Researcher: The target is a YlxP-like protein from Thermincola, possibly just one domain of it. Where does the nanobody sit?

Modeller: On a patch of loops and neighbouring strands. The structures and binding effects are all computed, not measured, and may be mistaken.

Researcher: The target sequence is: MFVGICSVDIHIPWARSLKDKRQELKGIIDKLKNRFNVSVAEVAAQDFWQHAVLGISTVSASADLTRQTLQKAVDYIEENANVEVVDFNIEVL

The starting nanobody, numbered sequentially rather than by an antibody scheme, is: EVQLVESGGGLVQAGGSLRLSCAASGFTGGIAEGTWYRQAPGKEREWVAAISESGNTRYADSVKGRFTISRDNSKNTVYLQMNSLKPEDTAVYYCNVGIKISPDSGLSYWGQGTQVTVSS

Computed backbone of the complex, before any changes:
């Protein structure tokens, strides 16, 4: 059993309030859950308007598949959300 | 009206230090969030550092350990202390300041930018 953990550091330069950020994050979180077998939440930077850290996790029987799923989730954010991915980190446990 | 005055830029040799200031005026209440960005010629604008209303800070990896963001609420000013400067840090630095309008909304404002040039 392999558990994947990913943190994604996101910048939202157009956000002018916590409300703007929440709206963008809700959209991202919903889309990730719809497309991938993952759990997703904002895990840090909650008091920032233009910054957020998403936590993403998944489990499978394959370390390679676990890592691939998380990498695909990060790629999806970069390609399909109106945000900048500043950094990310993937660990497989 | 809300105004931001950026200062502290200039020319410095590699390894040197500069302190940028972004002073905000023309509003009631305080600064909610302060952020520094930079843009080098021919490159996209890049986030550098941010400080929240509660004083929490975050930094881009390229500046961690060298730059420190801080704020002085009595002066409505956000600072960026830049140490161990490298030629790669050469850019126009912009501050962005969020001002609360209500408990859950606000407006953000951009400064005009201050040039930082680091010579080798």
């Amino acid at each position: 059993m392999f558990v994947g953990i990913c943190s994604v550091d996101i910048h939202i330069p157009w956000a002018r309030s916590l409300k703007d950020k929440r709206q963008e994050l809700k959209g991202i979180i919903d889309k990730l859950k719809n497309r991938f077998n993952v759990s997703v939440a904002e895990v840090a930077a909650q008091d920032f308007w233009q910054h957020a850290v998403l936590g993403i996790s998944t489990v499978s029987a394959s370390a390679d598949l676990t890592r691939q799923t998380l990498q695909k989730a990060v790629d999806y954010i970069e390609e399909n959300a109106n945000v900048e991915v500043v950094d990310f980190n993937i660990e497989v446990l | 009206e809300v105004q931001l005055v950026e200062s502290g830029g200039g020319l410095v040799q590699a390894g040197g230090s500069l302190r940028l200031s972004c002073a905000a005026s023309g509003f009631t209440g305080g600064i909610a969030e302060g952020t520094w960005y930079r843009q080098a010629p021919g490159k996209e604008r890049e986030w550098v550092a941010a400080i929240s209303e509660s004083g929490n800070t975050r930094y881009a990896d390229s500046v961690k350990g060298r730059f420190t963001i801080s704020r002085d609420n009595s002066k409505n000013t956000v600072y960026l202390q830049m140490n161990s400067l490298k030629p790669e840090d050469t850019a126009v630095y912009y501050c962005n300041v969020g001002i609360k309008i209500s408990p859950d909304s606000g407006l953000s404002y951009w400064g005009q930018g201050t040039q930082v040039t680091v010579s080798s």

What touches what?

Modeller: The binder's CDR1 lies against target Phe48, Trp49 and Gln50. In CDR2, Ser52, Ser54 and Asn56 hydrogen-bond to target Asp47, and Arg58 forms a salt bridge with target Asp9. The framework meets target His11, His51 and Val86.

Researcher: Is binding preserved with asparagine in place of Thr35 and leucine in place of Gly98?

Modeller: Preserved and improved, the prediction says. Both original residues hardly reach the target. Now Asn35 in CDR1 hydrogen-bonds to target Gln50 and His51, while Leu98 in CDR3 rests against target Arg16, Trp49 and Gln50, plausibly filling space that glycine leaves empty. Either edit could contribute. This becomes the parent sequence, on which further edits are made.

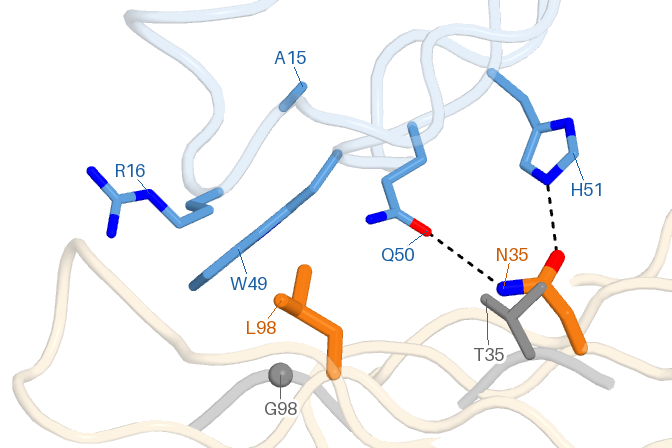
Asparagine for Thr35 and leucine for Gly98 near target Trp49, Gln50 and His51, with old side chains gray, new ones orange and target residues blue. These views use one predicted model apiece and draw its polar contacts as dashes; some don't hold up in repeat predictions, and the text doesn't count them.

Researcher: Is the variant with tyrosine in place of Asn35 and glutamate in place of Gly106 a stronger binder?

Modeller: No, it is predicted to be far weaker, with no reliable placement on the target. Tyrosine may be too bulky for Asn35's polar spot. Gly106 in CDR3 makes a backbone hydrogen bond with target Arg16, which adding a side chain might disturb.

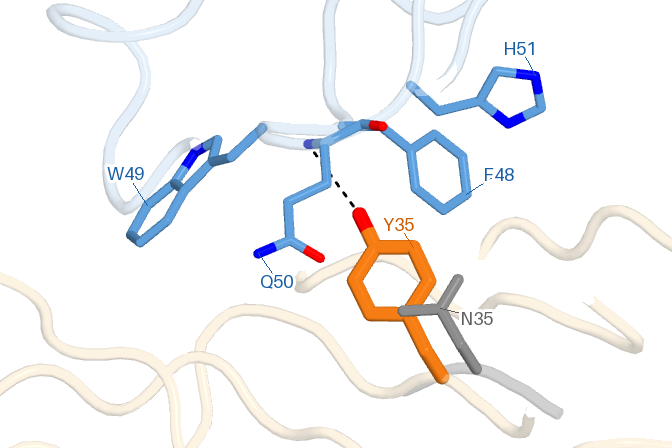
Tyrosine for Asn35, with target Gln50 and His51.

Researcher: Judge phenylalanine in place of Glu33 with arginine in place of Pro103: does binding drop?

Modeller: Yes, predicted binding drops sharply, and the binder's position becomes uncertain. Glu33 in CDR1 hydrogen-bonds to the backbone of target Trp49 and Gln50, which a phenyl ring cannot do. Pro103 only grazes target Trp49, but might shape CDR3.

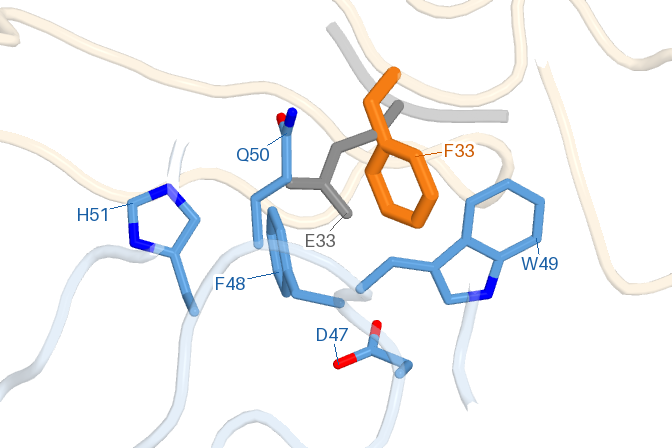
Phenylalanine for Glu33, with target Phe48, Trp49 and Gln50.

Researcher: Would arginine in place of Ala50 and glycine in place of Asn56 strengthen the grip?

Modeller: No, the modelled grip weakens, and no dependable arrangement emerges. In CDR2, Ala50 sits against target Phe48 and His51, where arginine may not fit. Glycine also removes the amide that can hydrogen-bond to target Asp47.

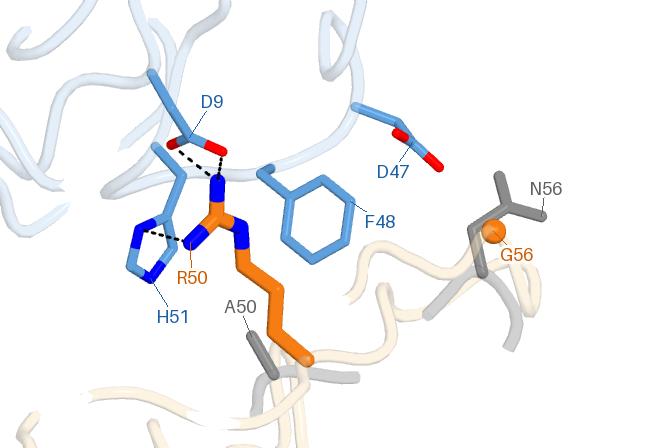
Arginine for Ala50 and glycine for Asn56, with target Asp47, Phe48 and His51.

Researcher: Do lysine in place of Arg58 and proline in place of Lys100 favour binding or disfavour it?

Modeller: They strongly favour it in the prediction. Lys58 keeps the salt bridge to target Asp9 and the contact with Phe48, and adds packing on His51. In CDR3, Pro100 lies against target Trp49, which Lys100 scarcely touches, and binder Asp104 gains a hydrogen bond, through backbone, with target Ser17. Proline suits an aromatic face, but the credit cannot be divided. This is the new parent sequence.

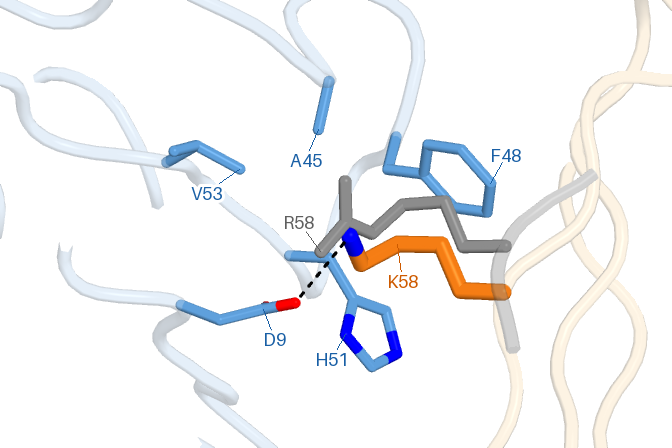
Lysine for Arg58, with target Asp9, Phe48 and His51.

Researcher: Is the variant with glycine in place of Leu98 stronger or weaker than the parent sequence?

Modeller: Much weaker, as computed. Packing on target Trp49 and Gln50 all but vanishes. Binder Pro100 also loses its packing on Trp49, and Gly106 its bond to target Arg16, despite new hydrogen bonds elsewhere to Gln50. This lone edit suggests that leucine both covers the target and braces CDR3.

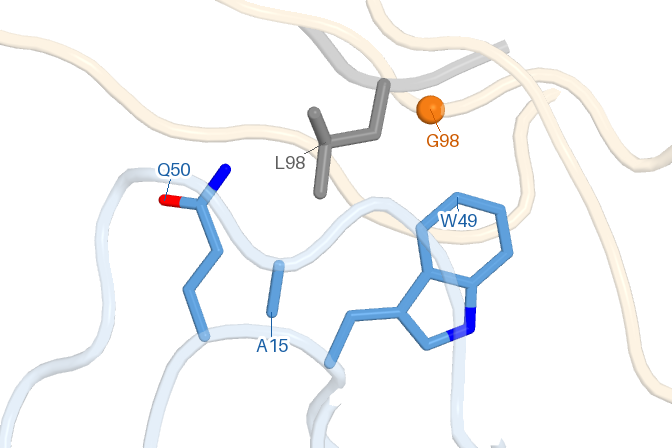
Glycine for Leu98, with target Trp49 and Gln50.

Researcher: Is binding preserved with glutamate in place of Lys58 and glycine in place of Leu98?

Modeller: No, it is expected to fall greatly, and the complex cannot be placed with confidence. Glutamate would put a negative charge beside target Asp9, replacing a salt bridge. But the glycine is already very costly alone, so glutamate's share is unknown.

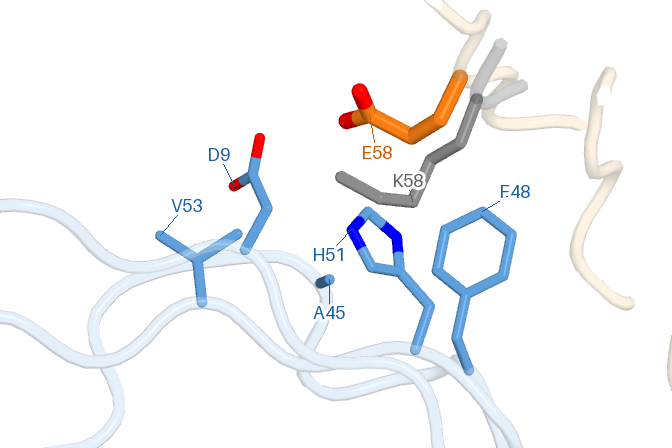
Glutamate for Lys58, with target Asp9, Phe48 and His51.

Researcher: Does asparagine in place of Lys58, with arginine in place of Ser105, make a stronger binder?

Modeller: No, a weaker one by prediction. Asn58 hydrogen-bonds to target Asp9 and His51, but gives up the salt bridge and the packing on Phe48 and His51. Position 105 in CDR3 only skims target Arg16 and Ser17 either way, so lysine's lost charge and reach are the likelier cause.

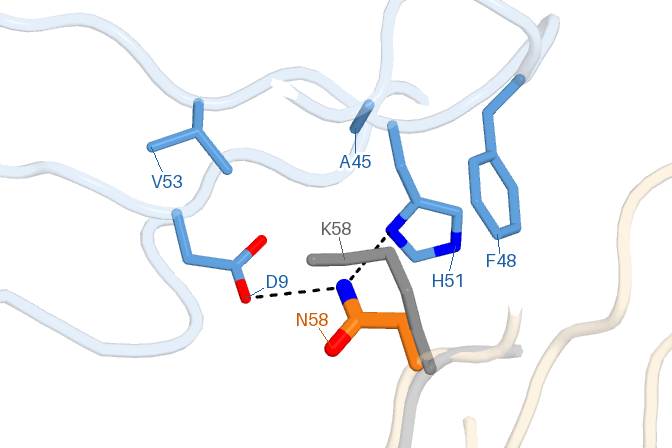
Asparagine for Lys58, with target Asp9, Phe48 and His51.

Researcher: Judge serine in place of Pro100 with leucine in place of Ser105: does binding drop?

Modeller: Yes, steeply in the model. Ser100 hardly meets target Trp49, and Leu105 finds little to rest on. Binder Glu33 also loses its packing on Trp49, and Asp104 its bond to target Ser17. Leaving the tryptophan less covered may explain the loss.

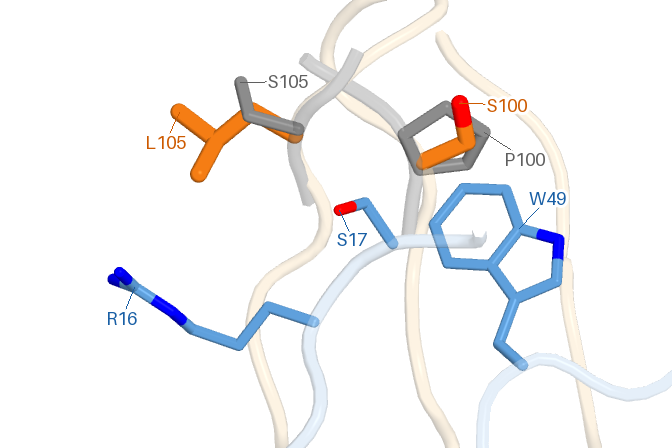
Serine for Pro100 and leucine for Ser105, with target Arg16, Ser17 and Trp49.

Researcher: Would phenylalanine in place of Glu33 and histidine in place of Lys58 strengthen the grip?

Modeller: No, the predicted grip is far weaker. Phe33 lies against target Asp47, Phe48 and Trp49, but the backbone hydrogen bonds are gone. His58 keeps lysine's packing, yet offers target Asp9 a hydrogen bond instead of a salt bridge. Packing apparently cannot make up for those combined losses.

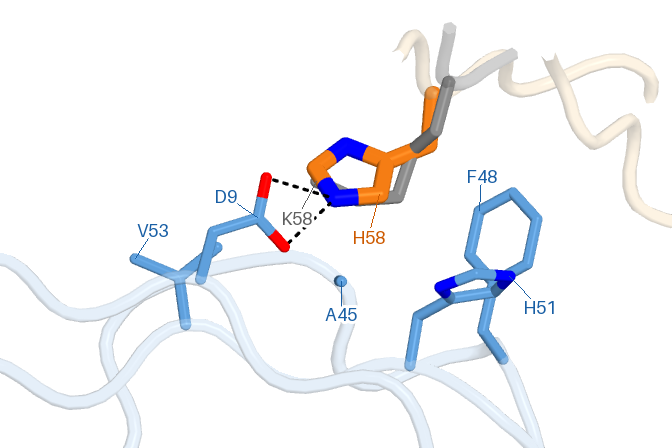
Histidine for Lys58, with target Asp9, Phe48 and His51.

Researcher: Does alanine in place of Leu107 favour binding or disfavour it?

Modeller: It favours it, according to the prediction. Leu107 in CDR3 merely brushes target Arg16, and alanine makes no lasting contact, so the contacts do not explain the gain. Alanine is carried forward in the parent sequence.

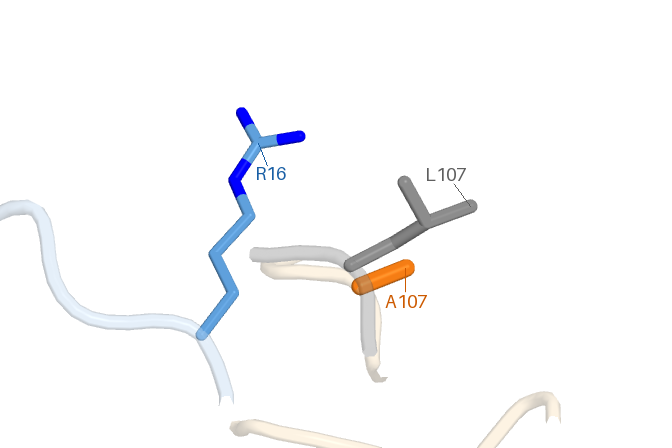
Alanine for Leu107, with target Arg16.

Researcher: With threonine in place of Ser54 and aspartate in place of Pro100, is the variant stronger or weaker than the parent sequence?

Modeller: It is predicted to be weaker. Thr54 retains the hydrogen bond to target Asp47, and Asp100 still lies against target Trp49. A carboxylate may be a poor partner for that ring, but the contacts show no clear cause.

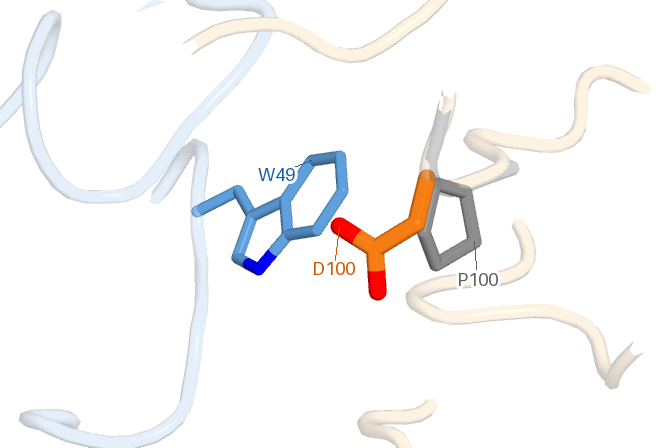
Aspartate for Pro100, with target Trp49.

Researcher: Is binding preserved with leucine in place of Glu33 and alanine in place of Ile51?

Modeller: No, modelled binding is much reduced. Leu33 touches target Phe48 and Gln50, but loses the packing on Trp49 and the backbone hydrogen bonds. Ile51 in CDR2 has little contact to lose, though trimming it might loosen the nanobody's own core.

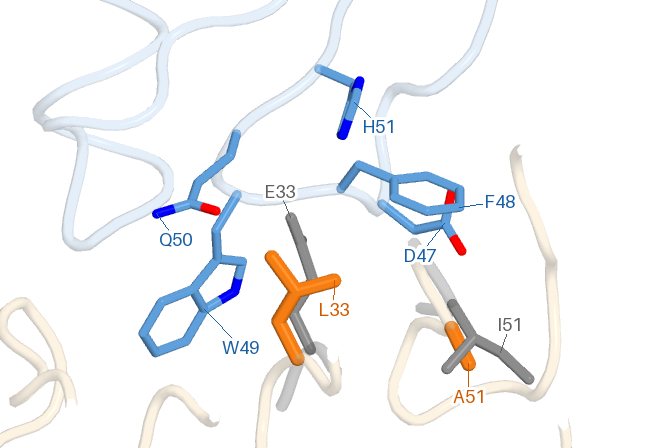
Leucine for Glu33 and alanine for Ile51, with target Phe48, Trp49 and Gln50.

Researcher: Is the variant with only valine in place of Glu33 a stronger binder?

Modeller: No, it is computed to be far weaker. Valine keeps contact with target Trp49, but loses Phe48 and the backbone hydrogen bonds, and binder Pro100 stops packing on Trp49. This isolates position 33. Phenylalanine, leucine and valine all lack glutamate's hydrogen-bond acceptors, which suggests that those bonds anchor the binder.

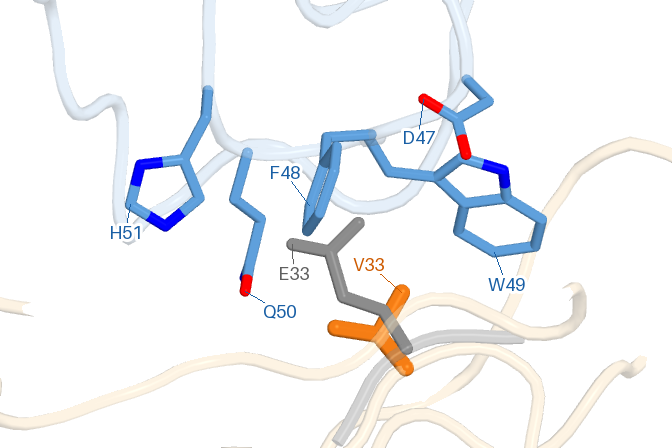
Valine for Glu33, with target Phe48, Trp49 and Gln50.

Researcher: Judge valine in place of Ile99 with alanine in place of Pro100: does binding drop?

Modeller: No, predicted binding holds about steady. Position 99 in CDR3 remains at the fringe of target Trp49, and Ala100 packs on that ring as proline does. A compact nonpolar side chain seems to suffice at 100. With no clear gain, the parent sequence stays.

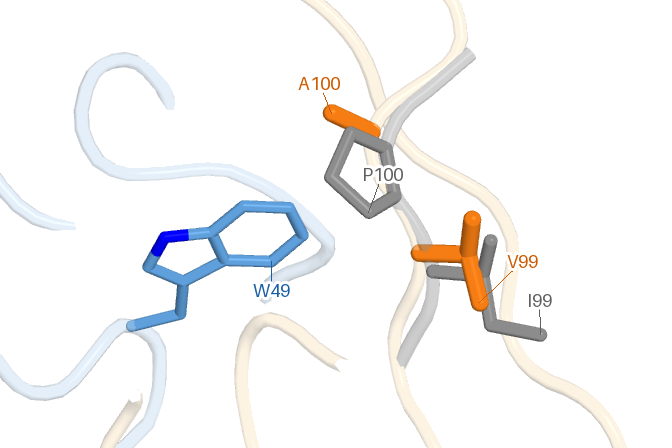
Valine for Ile99 and alanine for Pro100, with target Trp49.

Researcher: Would tyrosine in place of Ser52 and threonine in place of Ser108 strengthen the grip?

Modeller: No, the expected grip is much weaker, with no trustworthy binding geometry. Ser52 fits against target Asp47 and Phe48 and hydrogen-bonds to the aspartate, so a large ring probably crowds that spot. Ser108 in CDR3 only just reaches target Arg16, though its edit cannot be ruled out.

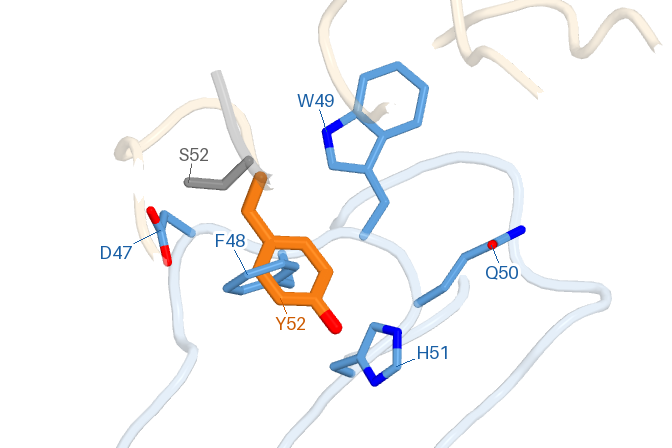
Tyrosine for Ser52, with the variant laid onto the earlier design's pose beside target Asp47 and Phe48.

Researcher: Do proline in place of Asp104 and threonine in place of Ser108 favour binding or disfavour it?

Modeller: They heavily disfavour it in the prediction. Thr108 gains packing and a hydrogen bond with target Arg16, but Pro104 gives up aspartate's contact with target Lys19. Binder Glu33 and Pro100 also lose their packing on target Trp49, and Leu98 on target Gln50. Proline's constrained backbone may reshape CDR3.

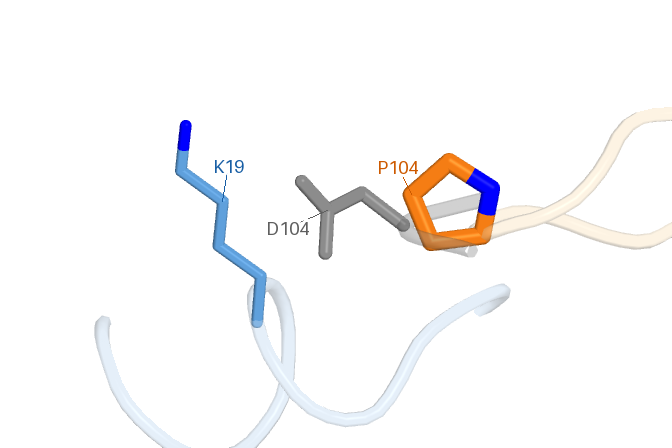
Proline for Asp104, with target Lys19.

Researcher: With phenylalanine in place of Leu98 and leucine in place of Ile99, is the variant stronger or weaker than the parent sequence?

Modeller: Far weaker, as modelled. Phe98 covers target Arg16, Trp49 and Gln50, while Leu99 makes no steady contact. Elsewhere some contacts form, but binder Ala32, Trp47 and Ser52 lose packing on target Trp49, His11 and Asp47, respectively. The larger ring may shift the whole fit, though either edit could be responsible.

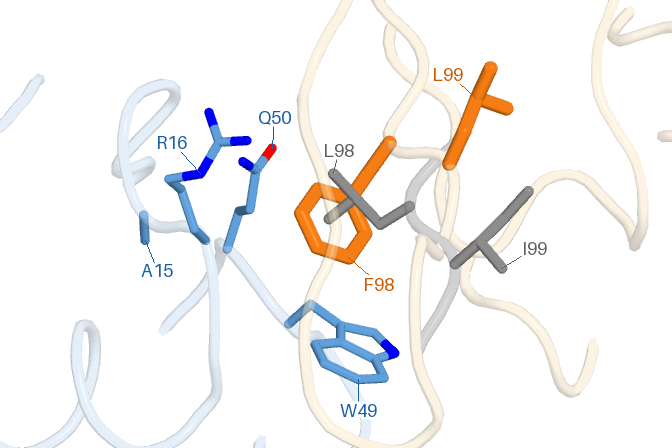
Phenylalanine for Leu98 and leucine for Ile99, with target Arg16, Trp49 and Gln50.

Researcher: Which design comes out best overall?

Modeller: The one carrying Asn35, Lys58, Leu98, Pro100 and Ala107. It is predicted to bind far better than the start, with a confidently modelled interface. Its sequence is: EVQLVESGGGLVQAGGSLRLSCAASGFTGGIAEGNWYRQAPGKEREWVAAISESGNTKYADSVKGRFTISRDNSKNTVYLQMNSLKPEDTAVYYCNVLIPISPDSGASYWGQGTQVTVSS

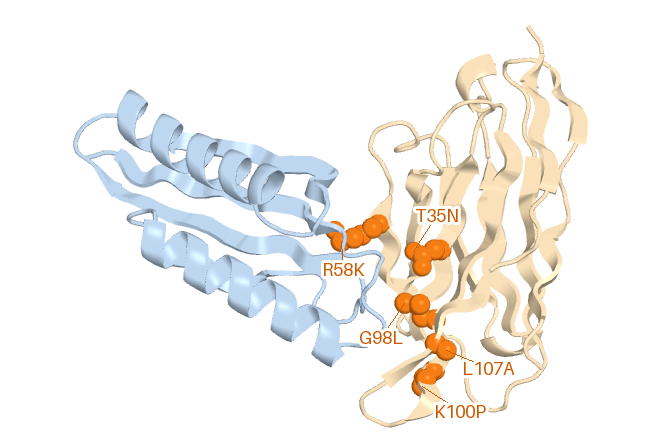
The whole final complex, with the target pale blue, the binder pale orange and side chains that differ from the start as orange spheres.

Researcher: What does this target want from a binder?

Modeller: The predictions favour a close fit around the target loop from Asp47 to Gln50. The best-supported binder residues are Glu33, hydrogen-bonding to that loop's backbone, and Leu98, packing on target Trp49 and Gln50. Less directly, they favour proline or alanine at 100 against Trp49, small polar residues at 52, 54 and 56 around target Asp47, a small one at 50, and lysine at 58 to pair with target Asp9. At the edge, binder Asp104 meets target Lys19, Gly106 bonds to the backbone of target Arg16, and alanine is preferred to leucine at 107.

They argue against valine at 33 and glycine at 98. From paired edits, and so less surely, they also discourage other hydrophobic residues at 33, bulk at 35, 50, 52 or 98, losing the positive charge at 58, serine or aspartate at 100, and proline at 104.